# Side-chain recognition between a minibinder and TsaE

The target was the tRNA threonylcarbamoyladenosine biosynthesis protein TsaE from Bdellovibrionales.

Target sequence: MSDKKSLFQFEVDQISDYQKIIHAMKAFLSVKTCVLLHGDLAAGKTTFVQEFCRSFAIENVSSPTFSIHQSYKNTQIQIDHFDLYRLENAEDIETSGLWDVFAKDRGLIFIEWPSRIEIQDLPLDWKLFDVQFQVVSGEKRIVTVNLLN

Starting minibinder sequence: LNPFQEFVLKMYNKHGPEFTLEVPEILAIYQEFARENPGLGDEEFRKKAKKLLEKLRKEYEKKHQ

All structures and binding effects described here were computed, and none was measured.

## The contacts at target Lys26 and Ala27

In round 1, swapping in F4Y+L27I was predicted to give a weaker binder than the starting design. Tyr4, in the binder's first helix, lay against target Ala27 as phenylalanine had, while Ile27, in the second helix, settled against target Lys26, which leucine had only grazed. The added hydroxyl may have suited a nonpolar spot poorly, but the two effects could not be separated.

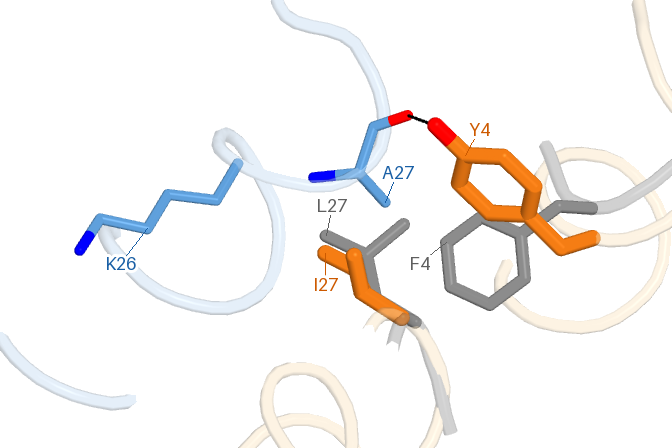
F4Y+L27I beside target Lys26 and Ala27, with old side chains in gray, new ones in orange and target residues in blue. Only one of the repeated predictions is pictured each time, with dashes for its possible hydrogen bonds; the text follows the consensus of the predictions, so the two can differ.

Round 2 concerned F4L, and predicted binding improved, making this variant the current lead. Leu4 kept the contact with target Ala27, while binder Leu27 came to rest on target Lys26 and binder Leu1 eased away from target Phe28. A side chain smaller than the ring probably let the helices seat differently around the alanine's methyl group.

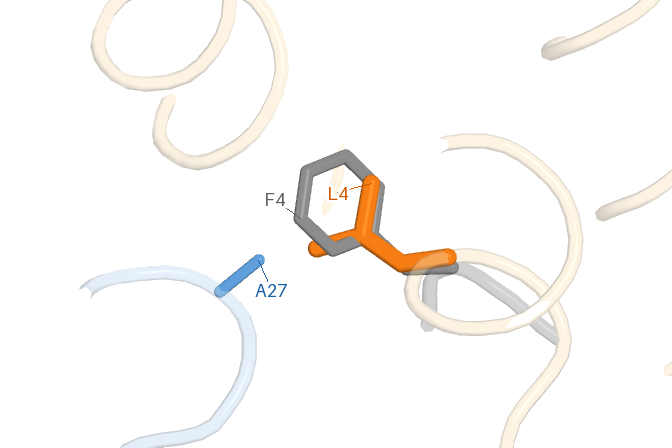
F4L beside target Ala27.

With Q5R+L21H in round 3, computed affinity fell far below that of the current lead. Binder Gln5 had hydrogen-bonded to the backbone of target Ala27 and leaned on target Phe28, while binder Leu21 had covered target Lys20. The variant could not be placed reliably, and either mutation might have been responsible.

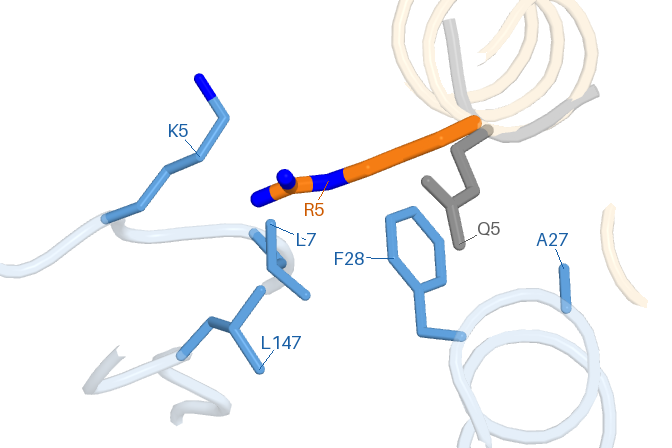
Q5R, overlaid on the earlier design's pose, near target Leu7, Ala27 and Phe28.

In round 4, the modelled affinity of the L4A variant declined relative to the current lead. Ala4 lost steady contact with the target, although binder Thr20 gained packing against target Lys20, and binder Leu27 against target Ala27. Position 4 appeared to favor an intermediate size, with alanine too short to reach and phenylalanine bulkier than was useful.

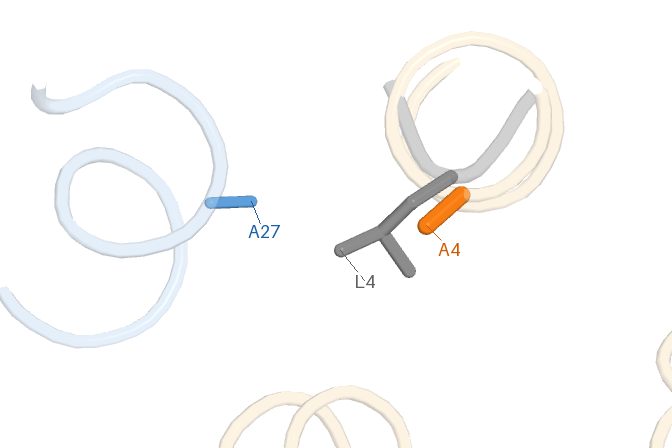
L4A beside target Ala27.

## The second helix against target His23 and Lys26

Introducing V23K in round 5 left a far weaker binder in the prediction. Binder Val23 had rested against target His23, and no dependable binding arrangement emerged with lysine. A long, charged side chain was probably hard to accommodate where a compact hydrocarbon had met the imidazole ring.

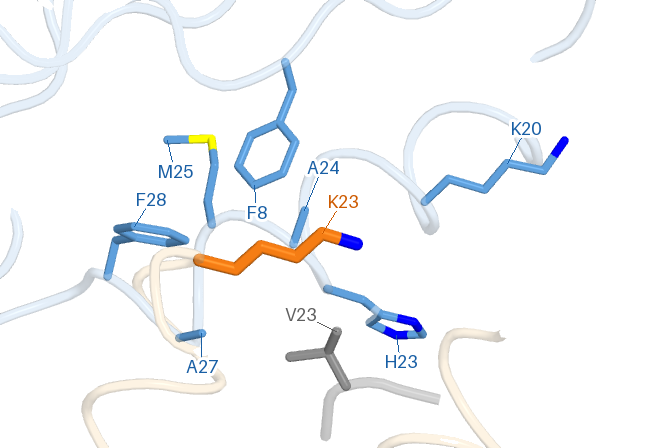
V23K, overlaid on the earlier design's pose, near target His23, Ala24 and Ala27.

Round 6 examined V23R, and predicted binding again worsened sharply. Arginine replaced the same valine contact with target His23, and the binder's placement became uncertain. The similar response to lysine and arginine suggested that length, positive charge or both were unwelcome here.

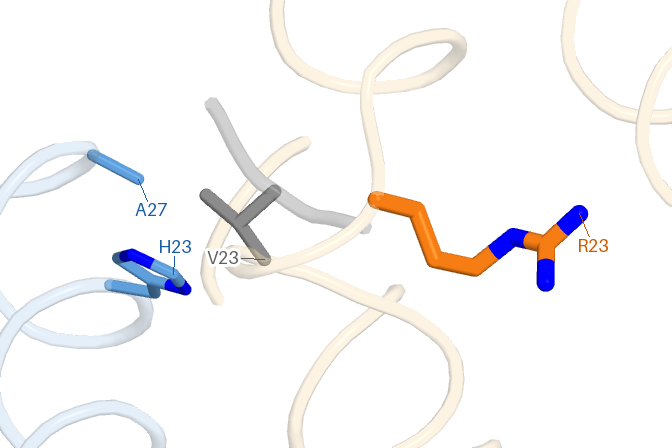
V23R, overlaid on the earlier design's pose, near target His23 and Ala27.

When the binder carried L27D in round 7, its expected affinity fell. Leu27 had packed against target Lys26, whereas aspartate only brushed it and formed no salt bridge. Lysine offers a stretch of hydrocarbon as well as a charged tip, and leucine was evidently better placed to use the former than aspartate the latter.

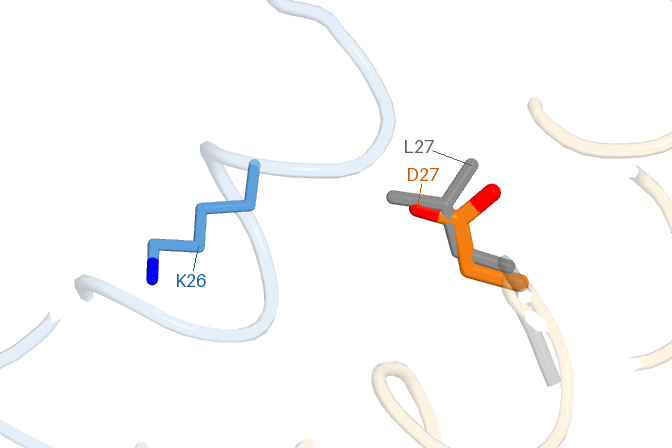
L27D beside target Lys26.

## The target's strand and neighboring helix

In round 8, the computed affinity of L9F+L21D dropped below that of the current lead. Binder Leu9 had spanned target Leu7 and Phe8 on the strand and Phe28 on the helix, but phenylalanine retained only Leu7. Binder Asp21 traded packing on target Lys20 for a salt bridge, and binder Leu1 regained target Phe28. These gains apparently did not repay the lost nonpolar contact.

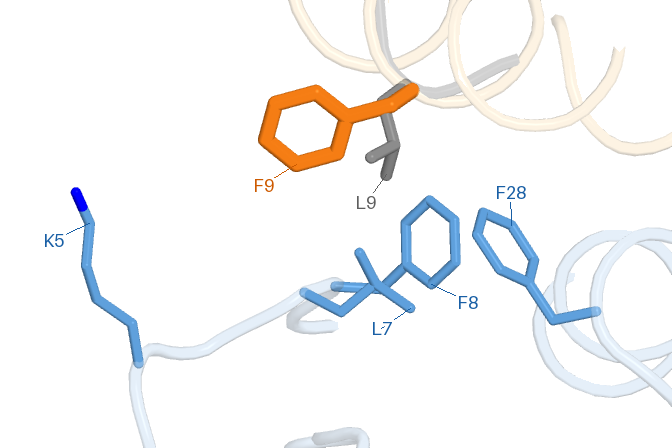
L9F among target Lys5, Leu7, Phe8 and Phe28.

Substituting L27Q in round 9 was predicted to weaken the binder greatly. With leucine no longer there to lie against target Lys26, the model found no convincing complex. Like aspartate, glutamine pointed to a preference for hydrocarbon at this position, though the contacts did not explain why the neutral amide fared worse.

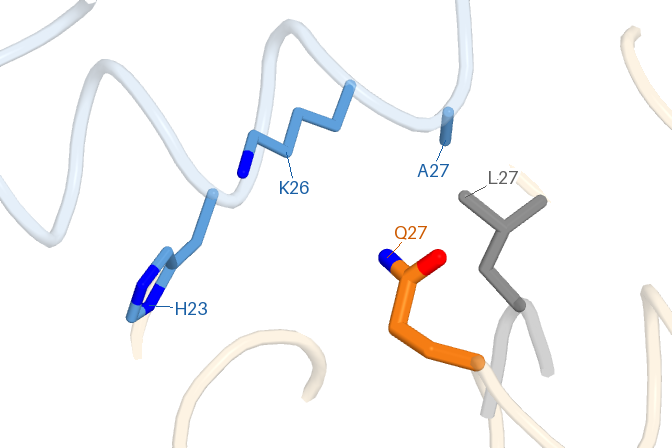
L27Q, overlaid on the earlier design's pose, near target His23, Lys26 and Ala27.

The mutations of round 10 were L4F+Q5E, and modelled binding worsened. Binder Glu5 stayed on target Phe28 and formed a salt bridge with target Lys127, but lost the hydrogen bond to the backbone of target Ala27, consistent with a carboxylate lacking glutamine's donor group. Binder Phe4 still touched that alanine, while binder Leu1 returned to target Phe28 and binder Leu27 lost its packing on target Lys26. This reversed round 2, so the restored ring may have accounted for some or all of the decline.

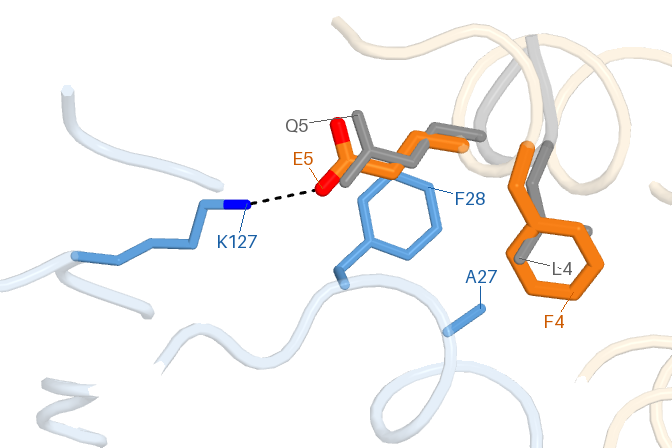
L4F+Q5E beside target Ala27, Phe28 and Lys127.

With T20N in round 11, predicted affinity fell. Binder Thr20 had bridged target Phe10 on the strand and Ala24 on the helix while hydrogen-bonding to the backbone of target Lys20. Asparagine kept the bond and the alanine contact, but packed against Lys20 in place of Phe10. Binder Pro17 also gained target Lys20, and binder Val23 gained target Ala24. Threonine's methyl-bearing branch probably suited the aromatic ring better than an amide did.

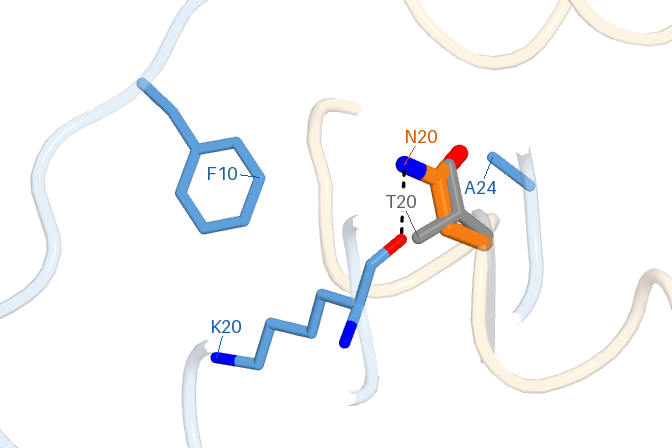
T20N among target Phe10, Lys20 and Ala24.

In round 12, the modelled affinity of Q5L+V8N declined steeply from that of the current lead, and no trustworthy pose remained. Leucine could not supply the side-chain hydrogen bond from binder Gln5 to target Ala27. Asparagine put a polar group where binder Val8 had met target Phe8 and Phe28. Either mismatch could have been costly.

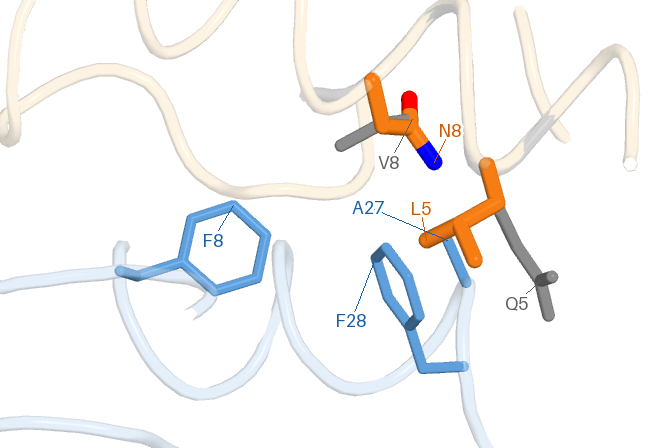
Q5L+V8N, overlaid on the earlier design's pose, near target Phe8, Ala27 and Phe28.

Swapping in L9I+P24T in round 13 gave a stronger predicted binder, and both mutations joined F4L in the current lead. Binder Ile9 held target Leu7 and Phe28 but released Phe8, and binder Tyr12 lost its packing against target Phe10. Binder Thr24 touched target His23 as proline had and added a hydrogen bond to it, while the backbone of binder Leu21 also bonded to that histidine. Better polar pairing plausibly outweighed the lost packing, although neither mutation was tested alone.

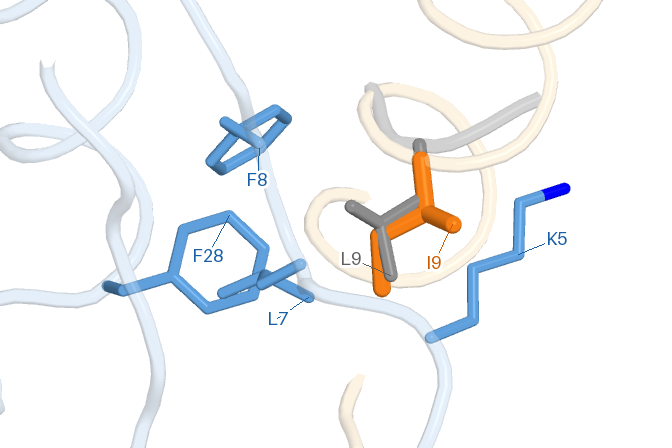
L9I among target Lys5, Leu7, Phe8 and Phe28.

## Around target Lys20, Phe28 and the interface margins

Round 14 turned to E18M, and computed binding worsened. Binder Glu18 had formed a salt bridge with target Lys20, which methionine scarcely reached. This position seemed to need a partner for the lysine's charge, something a flexible, neutral side chain could not provide.

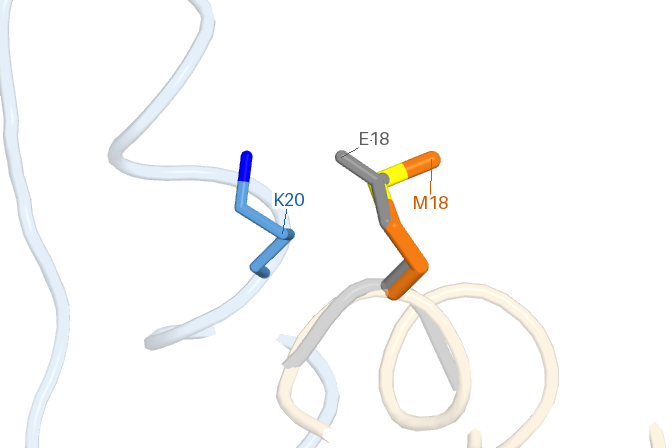
E18M beside target Lys20.

When the binder carried L1E in round 15, its expected affinity fell sharply. Leu1, in the binder's N-terminal loop, had made only glancing contact with target Phe28, yet the variant had no reliable placement. A charge near that ring may have been unfavorable, but so light a contact did not explain the size of the loss.

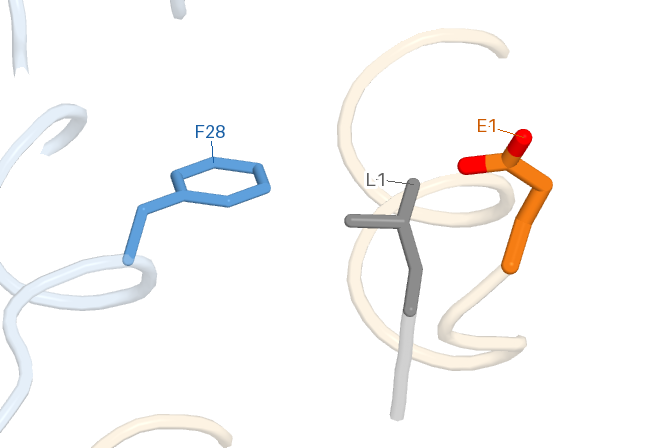
L1E beside target Phe28.

In round 16, the predicted affinity of L21V declined relative to the current lead. Binder Leu21 had lain across target Gln19 and Lys20, with its backbone bonded to target His23. Valine kept only Lys20, and binder Thr24 also lost its packing on the histidine. The shorter, beta-branched side chain may have both reduced reach and shifted this stretch of helix.

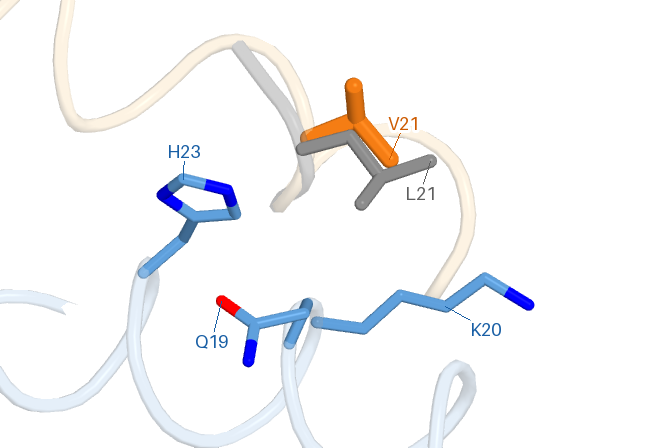
L21V beside target Gln19, Lys20 and His23.

Introducing Q5W+L21A in round 17 left a much weaker binder in the model, with no well-defined pose. Tryptophan put a bulky ring where binder Gln5 had fitted against target Phe28 and the Ala27 backbone. Alanine removed most of the side chain with which binder Leu21 had covered target Gln19 and Lys20. Crowding at one site and a gap at the other were both plausible causes.

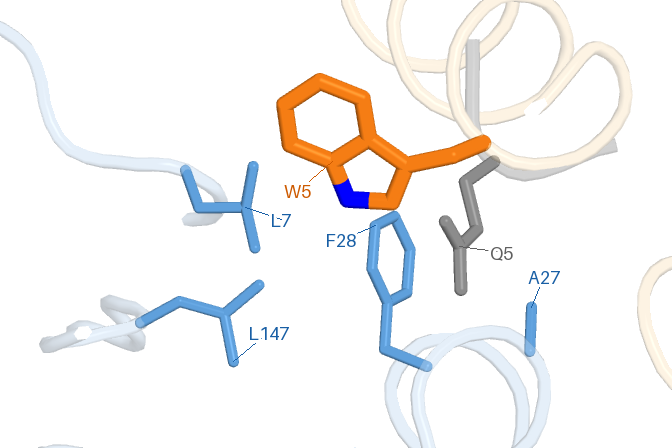
Q5W, overlaid on the earlier design's pose, near target Leu7, Ala27 and Phe28.

The mutation in round 18 was E25K, and predicted binding improved, so it was carried into the current lead. Neither glutamate nor lysine at this second-helix position touched the target steadily, leaving the gain unexplained by contacts. The charge reversal might have acted through longer-range electrostatics or the binder's own fold.

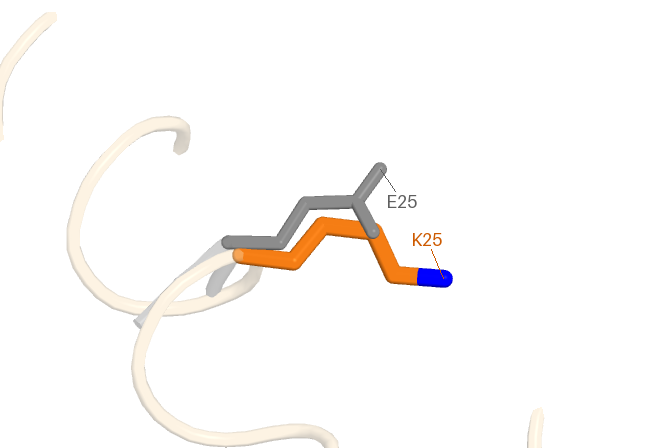
E25K, with no target residue close enough to be drawn.

With L21F+L27H in round 19, computed affinity fell far below that of the current lead. Binder Phe21 kept target Lys20 but lost target Gln19 and the backbone hydrogen bond to target His23. Binder His27 merely skimmed target Lys26 and Ala27, where leucine had packed on the lysine. Flat rings seemed to fit this helix face less well than leucines, though their separate costs were unknown.

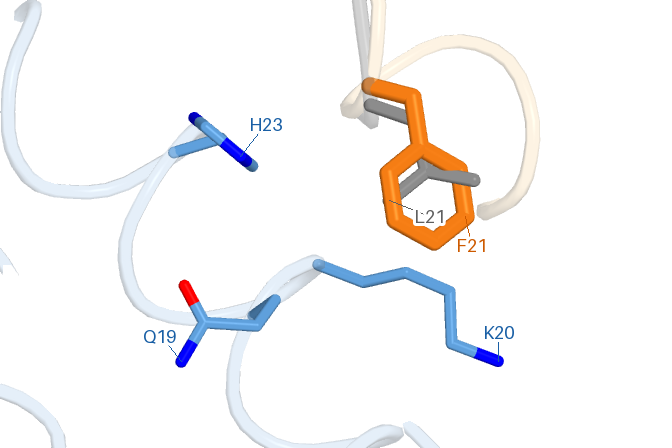
L21F beside target Gln19, Lys20 and His23.

## The interface as a whole

The best design carried F4L+L9I+P24T+E25K. It was predicted to bind far better than the starting design, with a confidently modelled interface.

Final sequence: LNPLQEFVIKMYNKHGPEFTLEVTKILAIYQEFARENPGLGDEEFRKKAKKLLEKLRKEYEKKHQ

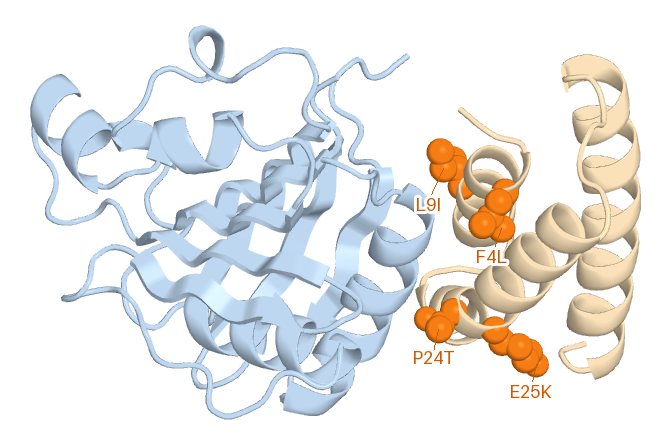
The whole final complex, with the target in pale blue, the binder in pale orange and the side chains of F4L+L9I+P24T+E25K as orange spheres.

On the binder's first helix, the predictions favored moderately sized aliphatic side chains: Leu4 against target Ala27, and Val8 and Ile9 over the patch formed by target Leu7, Phe8 and Phe28. Beside them, binder Gln5 and Tyr12 supplied hydrogen bonds to the target backbone at Ala27 and Gln9, respectively.

On the second helix, they favored Pro17 and Thr20 against target Phe10, an acidic Glu18 paired with target Lys20, and leucines at 21 and 27 along target Lys20 and Lys26. Compact Val23 and Thr24 met target His23, although the threonine's hydrogen bond was not evident in the final model. Away from the contacts, lysine was preferred to glutamate at binder position 25.

The predictions disfavored long basic side chains at binder position 23, polar ones at 27, glutamate at 1, asparagine at 20, loss of the acid at 18 and shortening of Leu4 or Leu21. Every variant that replaced Gln5 or introduced an aromatic ring also lost predicted affinity, though always with another mutation alongside. New salt bridges brought no net gain in variants that gave up existing packing or a hydrogen bond to the target backbone.